Designing a minibinder against a myoglobin-like protein from Branchiostoma

Target sequence: MSLSAADKKAVSDSWAKMSKPSFQDAGERVFLKLLKKDSTKAMFKKFKDIPRERLAGNAALREHGGKVVQALDDFIKGLDGSGHETVRNVGRIHKAAGMTNDNINLMKPILLELLDEVGCGDAKAAWDKLWNLFMTVHGDGC

Starting binder, 65 residues: QVRYTSREKAELMYKALRYLPFLLDDDDDDDEDERILRLLRRVAEQRPEYYDVYLDFRERYRRRR

Co-folded model of the target and the binder:
């Protein structure tokens, strides 16, 4: 499964807007949305006991979110090369750590929401293809 | 598909290990290298082709202690 050149351009252009000004800033935005639900917040031992109003600016949250955004950036930029093997390795690690595909898939609606916030709603079809590819490659690693 | 040298394979695994976004059962500030060592051992137990990668990392970890 692969994205067309138009799909790749739509993803690349919108991702550049989504990942500004830094991966830690972008990762913070992702995790503030992800942790809105108490059930999801409870899954993160580092964050479950931090009051929600104190999550913004939290150094551990920014660092963790930045690593997640960095991993996604590597996948997007490596679509023609090593990005697939890196995601397969993430799958191998997640299986070894007991993580589920449902846990990883919690990210999808958040990324689509961020697309709207940067005015890139018309890139959602390309991002849906990207995410399906990501989950397929990740699953190959499990 | 793409064939990787042993060095490239190890580097791609190390990269993925540093990007572990959903380690949900970690409730303390484990040393990152200790966490990587534990996870890499479990990966190698499930995927024997990564056993040499695990041994290499373990040796480097022991030298830093």
């Amino acid at each position: 499964m692969s994205l067309s050149a138009a799909d790749k351009k739509a993803v690349s252009d919108s991702w550049a807007k989504m990942s500004k000004p830094s991966f830690q800033d972008a990762g913070e935005r992702v995790f503030l949305k992800l942790l809105k639900k108490d059930s999801t917040k409870a899954m993160f031992k580092k964050f479950k006991d931090i009051p929600r109003e104190r999550l913004a600016g939290n150094a551990a949250l920014r660092e963790h979110g930045g690593k997640v955004v960095q991993a996604l950036d590597d996948f997007i930029k490596g679509l023609d090369g090593s990005g697939h093997e890196t995601v397969r390795n993430v799958g191998r690690i997640h299986k070894a750590a007991g993580m589920t595909n449902d846990n990883i898939n919690l990210m999808k609606p958040i990324l689509l929401e961020l697309l709207d916030e940067v005015g890139c709603g018309d890139a959602k079809a390309a991002w849906d293809k990207l995410w399906n590819l990501f989950m397929t490659v990740h699953g190959d690693g499990c | 598909q793409v064939r990787y040298t042993s060095r490239e394979k190890a580097e791609l695994m190390y990269k993925a290990l540093r990007y572990l976004p959903f380690l949900l059962d970690d409730d303390d500030d484990d040393d990152e290298d200790e966490r990587i060592l534990r996870l890499l051992r479990r990966v190698a137990e499930q995927r024997p082709e990564y056993y040499d990668v695990y041994l290499d990392f373990r040796e480097r970890y022991r030298r830093r202690r």

The site on this myoglobin-like protein is mostly helical. The binder's first helix lies against target Asp74, Glu85, Asn89 and Ile93, the loop after it reaches target Met43, Phe44, Lys45 and His94, and its second helix meets target Arg92 and Ala96. None of these binders has been made or tested; structures and binding effects alike are predictions. Every mutation is in the binder, and each variant is compared with the reference, the best design so far.

1. Q: Are tyrosine 4 to phenylalanine, methionine 13 to leucine, arginine 35 to aspartate and valine 43 to leucine worth keeping? A: No, predicted binding declines sharply. In the reference, Tyr4 rests on target Glu85, while Met13 and Val43 share target Ile93. The variant cannot be placed reliably, so no single mutation can be blamed.

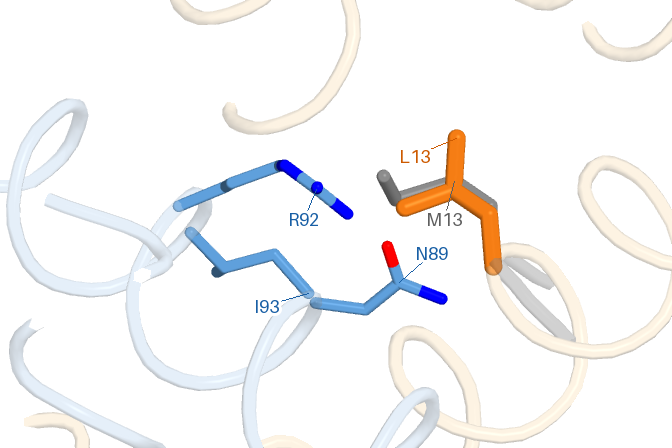
Methionine 13 to leucine, with the old side chain gray, the new one orange, and target Asn89, Arg92 and Ile93 blue. The close-ups each come from a single predicted structure, whose polar contacts are dashed; the description keeps to bonds found in a majority of the models.

2. Q: Is the arginine 18 to aspartate variant going to bind worse? A: Yes, far worse, by prediction. Arg18 only grazes target Lys67. A negative charge beside that lysine looks sensible, but no dependable pose emerges, and the contacts do not explain the loss.

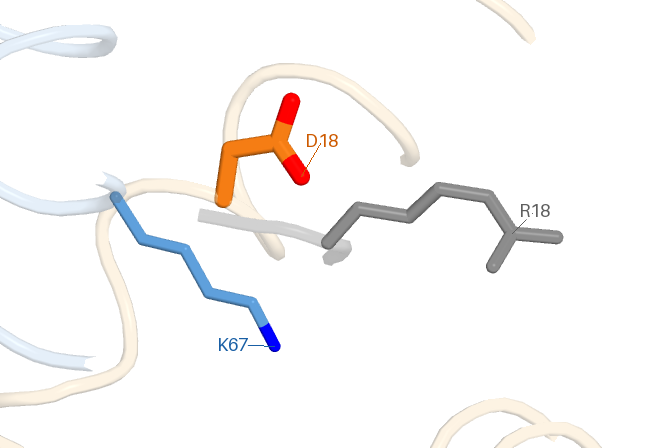
Arginine 18 to aspartate, overlaid on the reference pose, with target Lys67.

3. Q: What is predicted for binding with methionine 13 to isoleucine, arginine 18 to histidine and aspartate 26 to asparagine? A: Decline. Met13 lies against target Asn89 and Ile93, while the other two hardly reach the target. Branched isoleucine may fit less well than flexible methionine, but the variant's placement is uncertain.

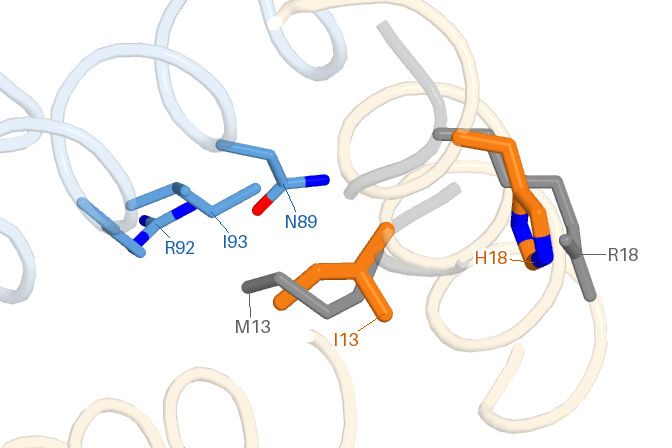
Methionine 13 to isoleucine and arginine 18 to histidine, with target Asn89, Arg92 and Ile93.

4. Q: What would you expect leucine 12 to methionine, leucine 20 to valine and aspartate 30 to glutamate to do to binding? A: Strengthen it, the prediction says. Met12 keeps the contact with target Glu85 and adds a backbone hydrogen bond to target Asn89. Leu20 only brushes target His64, whereas Val20 settles against target Ile93, a hydrophobic pairing that may help. Position 30 has no lasting contact either way. This variant becomes the reference.

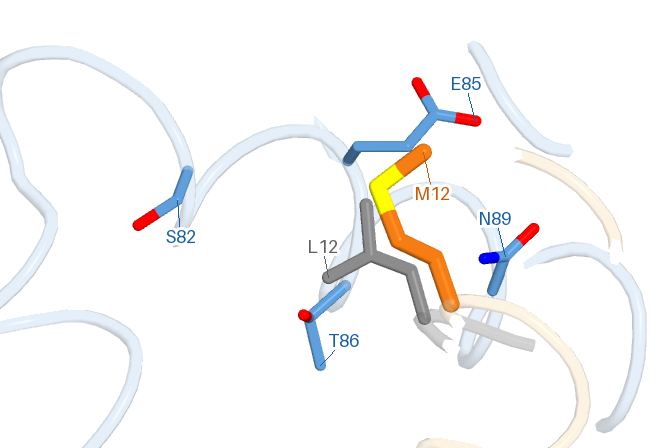
Leucine 12 to methionine, with target Glu85, Thr86 and Asn89.

5. Q: Do methionine 12 to glutamine, arginine 18 to lysine, glutamine 46 to asparagine and arginine 47 to isoleucine enhance or reduce affinity? A: They are expected to reduce it. The first three preserve their contacts. Ile47 removes a positive charge near target Arg92 but cannot make arginine's hydrogen bond to the backbone of target Gly141. Binder Leu24 also loses hold of target Met43, Phe44 and Lys45, which may contribute.

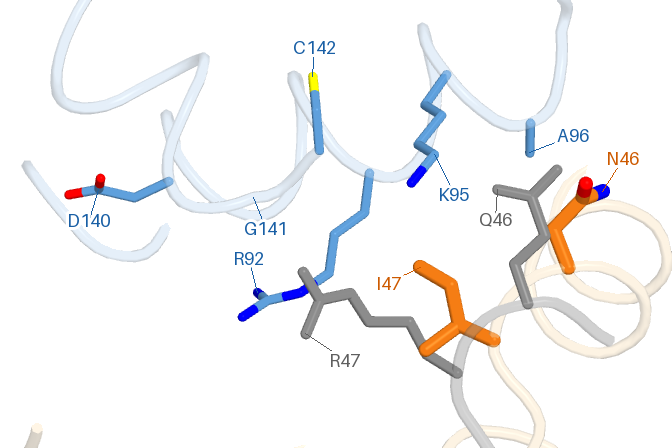
Arginine 47 to isoleucine and glutamine 46 to asparagine, with target Arg92, Ala96 and Gly141.

6. Q: Would arginine 42 to tryptophan, valine 43 to glutamate and tyrosine 50 to tryptophan be worth adopting? A: No, computed binding falls steeply. In the reference, Val43 touches target Ile93, and Tyr50 hydrogen-bonds to target Asn89 and Arg92. Charge beside isoleucine and the missing hydroxyl could both hurt, though there is no reliable pose to check.

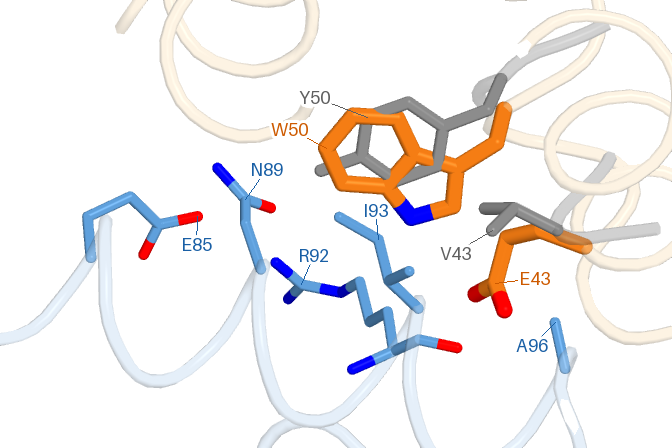
Tyrosine 50 to tryptophan and valine 43 to glutamate, overlaid on the reference pose, with target Asn89, Arg92 and Ile93.

7. Q: Will valine 2 to proline, arginine 18 to aspartate, leucine 23 to tyrosine and leucine 24 to serine make binding worse? A: No, it is predicted to be better. Where Leu23 only skims the surface, Tyr23 nestles against target Phe44, His94, Ala97 and Met99 and hydrogen-bonds to the histidine. Ser24 trades some of leucine's packing for hydrogen bonds to the backbone of target Ala42 and Met43. Position 2 stays out of contact. Asp18 now forms a salt bridge with target Lys67; since it fares badly alone in variant 2, its value seems to depend on its surroundings. All four mutations carry forward.

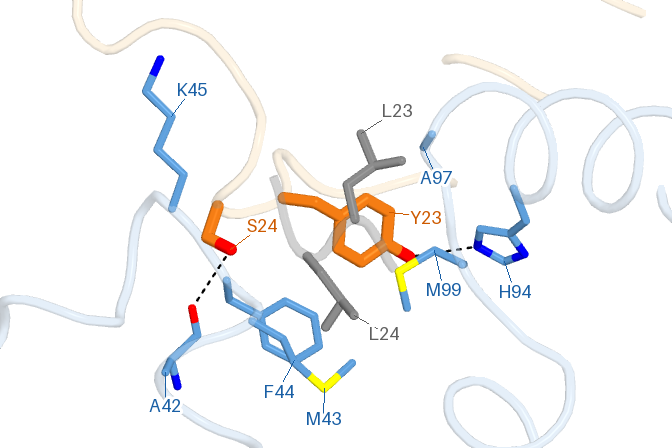
Leucine 24 to serine and leucine 23 to tyrosine, with the old binder overlaid on the new pose, near target Ala42, Met43, Phe44 and His94.

8. Q: What word describes predicted binding after tyrosine 19 to phenylalanine, glutamate 30 to glutamine and leucine 39 to valine? A: Decline, and a large one. Phenylalanine lacks the hydroxyl that bonds Tyr19 to target Asp74, and valine has less reach toward target Ala96 and Ala97. Either could matter, but the variant's position is unresolved.

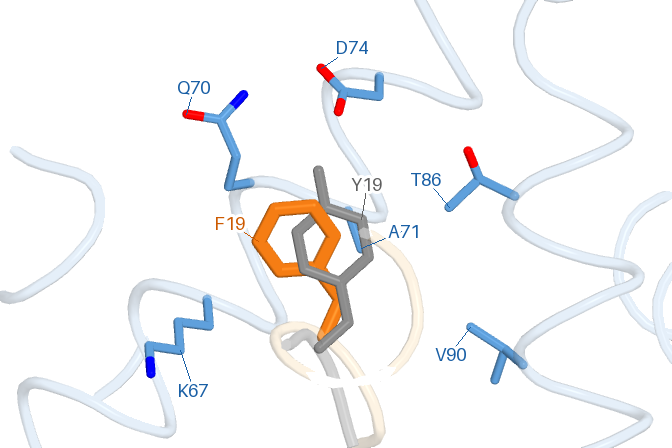
Tyrosine 19 to phenylalanine, with target Gln70, Ala71, Asp74 and Thr86.

9. Q: What should methionine 12 to arginine, phenylalanine 22 to tryptophan and glutamate 30 to aspartate do to binding? A: Weaken it greatly, as modelled. In the reference, Met12 meets target Glu85, and Phe22 lies against target Lys45 and Lys46. Tryptophan might crowd that loop, although without a trustworthy pose this is a guess.

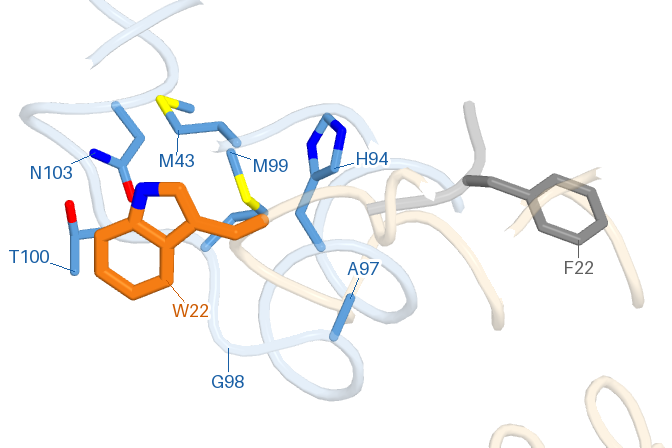
Phenylalanine 22 to tryptophan, overlaid on the reference pose, with target Met43, His94 and Met99.

10. Q: Are tyrosine 4 to lysine, lysine 15 to arginine and aspartate 25 to valine affinity-enhancing or affinity-reducing? A: They are expected to be strongly reducing. Position 4 loses target Glu85, and Arg15, though still positive, drops lysine's salt bridge to target Asp74. Position 25 gives up only a faint contact, but binder Tyr23 also lets go of target His94.

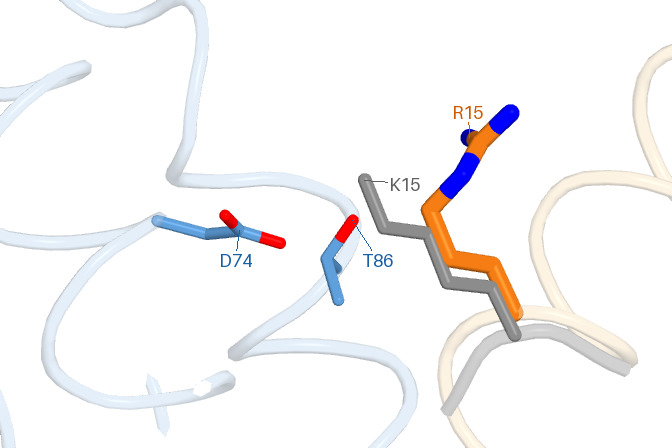
Lysine 15 to arginine, with target Asp74 and Thr86.

11. Q: Is tyrosine 4 to asparagine worth keeping? A: No, predicted binding drops sharply. Asn4 loses the ring's contact with target Glu85, and the salt bridge from binder Asp18 to target Lys67 disappears too. The large ring may help seat the first helix.

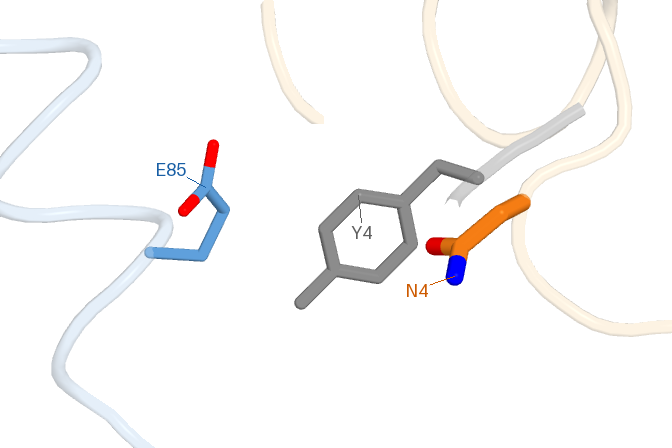
Tyrosine 4 to asparagine, with target Glu85.

12. Q: Is the tyrosine 23 to methionine variant going to bind worse? A: Yes, much worse in the prediction. Met23 retains target Met99 but loses target Phe44, His94 and Ala97. Hydrophobicity alone seems insufficient where tyrosine supplies both a flat ring and a hydrogen bond.

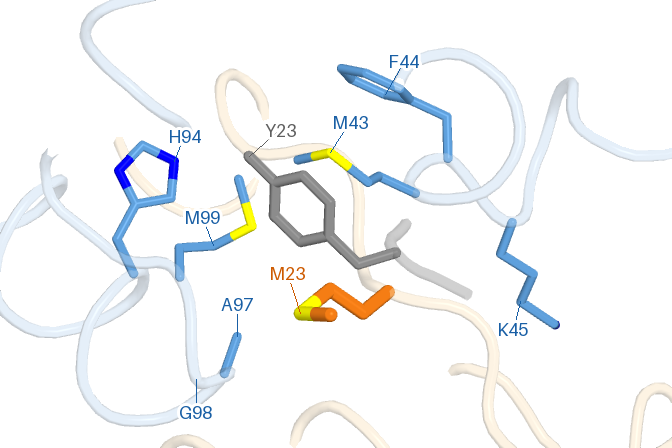
Tyrosine 23 to methionine, with target Phe44, His94, Ala97 and Met99.

13. Q: What is the predicted binding consequence of threonine 5 to serine, aspartate 26 to glycine and glutamate 49 to aspartate? A: Improvement. None of the new residues holds the target, and Gly26 gives up contact with target Lys45. However, binder Ser24 gains a hydrogen bond to that lysine's backbone, Val20 reaches target Val90, and Asp25 meets target Ala97. Glycine's flexibility may let the loop settle, though its effect is not isolated. This is the new reference.

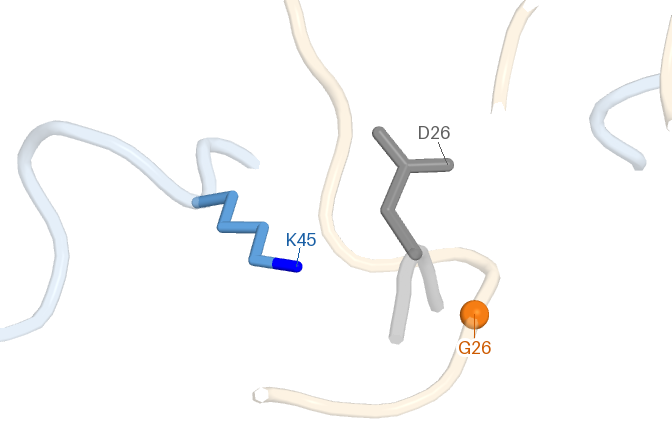
Aspartate 26 to glycine, with target Lys45.

14. Q: What would you expect aspartate 18 to phenylalanine to do to binding? A: Weaken it severely, by prediction. Phe18 still touches target Lys67 but cannot form a salt bridge, and the binder shifts. Charge pairing appears to matter in this arrangement.

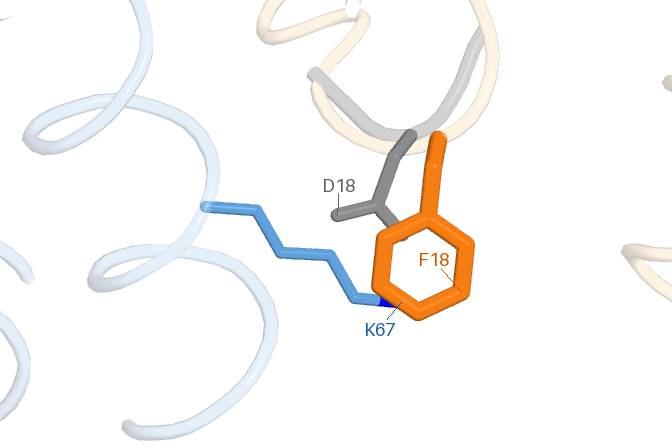
Aspartate 18 to phenylalanine, with target Lys67.

15. Q: Does phenylalanine 22 to valine enhance or reduce affinity? A: It is expected to enhance it. Val22 keeps the packing and backbone hydrogen bond with target Lys45 while losing target Lys46. No new contact explains the gain; perhaps the loop accommodates a smaller side chain more easily. Val22 joins the reference.

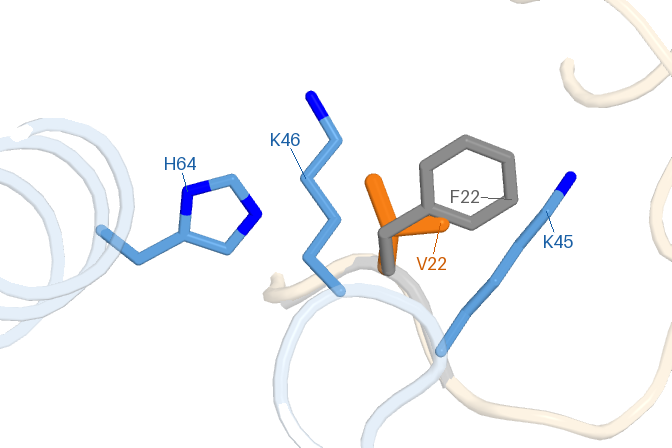
Phenylalanine 22 to valine, with target Lys45, Lys46 and His64.

16. Q: Would serine 24 to proline, leucine 39 to phenylalanine and tyrosine 50 to phenylalanine be worth adopting? A: No, modelled binding declines heavily. Proline lacks the hydroxyl and backbone NH that Ser24 can offer the target backbone around Met43. Phe50 lacks the hydroxyl for bonding to target Glu85 and Arg92. These are only plausible causes, since the variant finds no convincing placement.

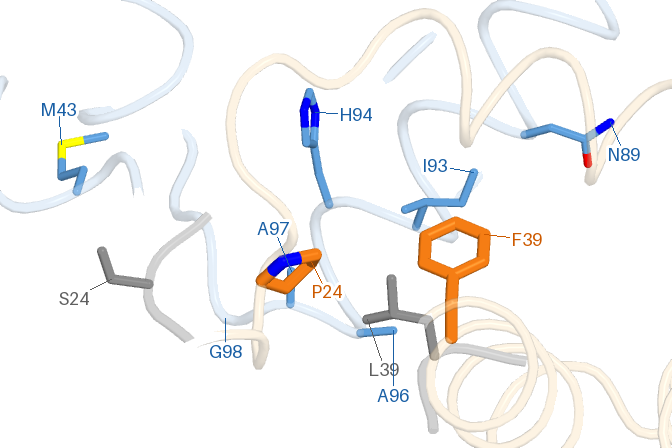
Serine 24 to proline and leucine 39 to phenylalanine, overlaid on the reference pose, with target Met43, Ala96 and Ala97.

17. Q: Will tyrosine 19 to phenylalanine, tyrosine 23 to glycine and tyrosine 50 to tryptophan make binding worse? A: Yes, far worse, as computed. In the reference, these tyrosines hydrogen-bond to target Asp74, His94, Glu85 and Arg92. Losing their hydroxyls and the ring at 23 probably contributes, but the new pose is too uncertain to interpret.

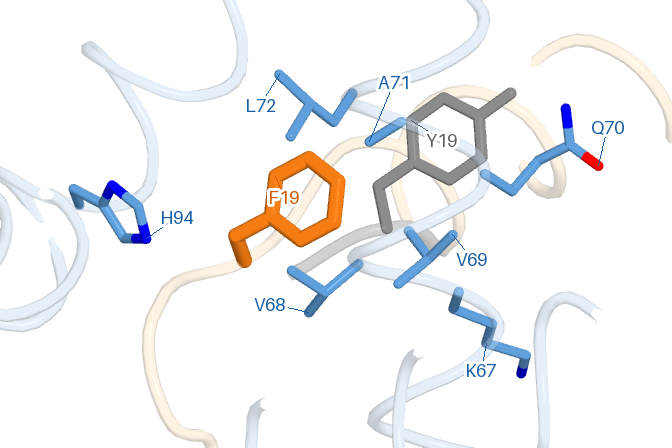
Tyrosine 19 to phenylalanine, overlaid on the reference pose, with target Lys67, Gln70 and Ala71.

18. Q: What verdict sums up predicted binding after leucine 39 to tryptophan? A: Decline. Trp39 keeps target Ala96 and Ala97 and adds target Ile93, but binder Pro21 loses target Val68, and Ser24 loosens from target Met43. The extra bulk may displace the binder's loop.

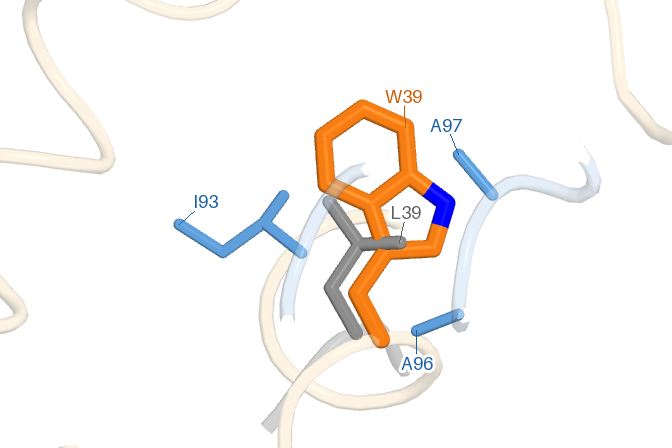
Leucine 39 to tryptophan, with target Ile93, Ala96 and Ala97.

19. Q: What should valine 22 to phenylalanine, tyrosine 23 to serine and arginine 47 to serine do to binding? A: Weaken it greatly, the prediction says. Phe22 reverses an earlier gain, and little Ser23 loses target Phe44, His94 and Met99. Ser47 swaps a like-charge encounter with target Arg92 for a hydrogen bond, apparently not enough to compensate.

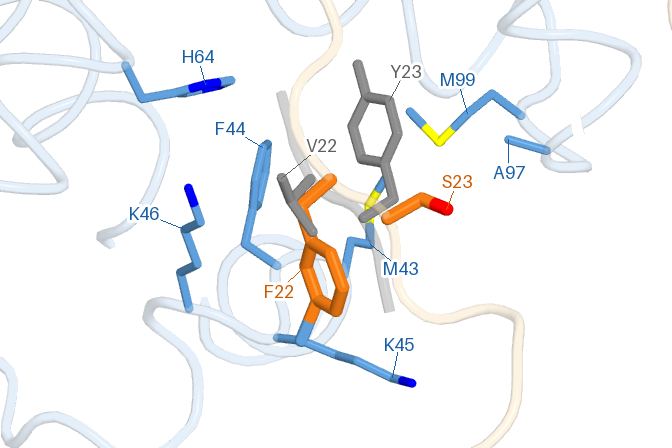
Valine 22 to phenylalanine and tyrosine 23 to serine, with target Phe44, Lys45, Ala97 and Met99.

The best design is variant 15, which also inherits the mutations of variants 4, 7 and 13 and is predicted to bind far better than the start.

Final sequence: QPRYSSREKAEMMYKALDYVPVYSDGDDDEDEDERILRLLRRVAEQRPDYYDVYLDFRERYRRRR

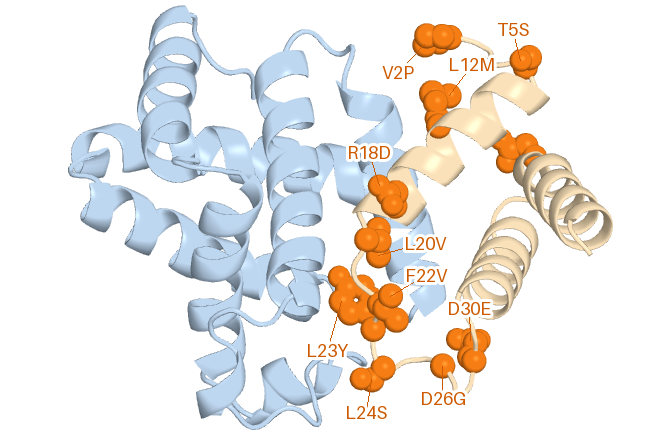
The final complex, with the target pale blue, the binder pale orange and side chains that differ from the start as orange spheres.

The predictions favor a binder with tyrosine at 4 against target Glu85, tyrosine at 23 among target Phe44, His94 and Met99, and compact valine at 22 beside target Lys45. They also favor aspartate at 18 facing target Lys67, though not in the starting binder, and leucine over tryptophan at 39. Single mutations support each of these choices.

With less certainty, because the evidence comes from combined mutations, they favor hydrophobic Met13 and Val20 against target Ile93, Lys15 and Tyr19 bonding to target Asp74, Ser24 bonding to the target backbone, flexible Gly26, and Tyr50 bonding to target Glu85 and Arg92. They argue against stripping hydrogen-bonding groups from these positions, shrinking the tyrosines at 4 and 23, or putting bulky rings at 18, 22 and 39.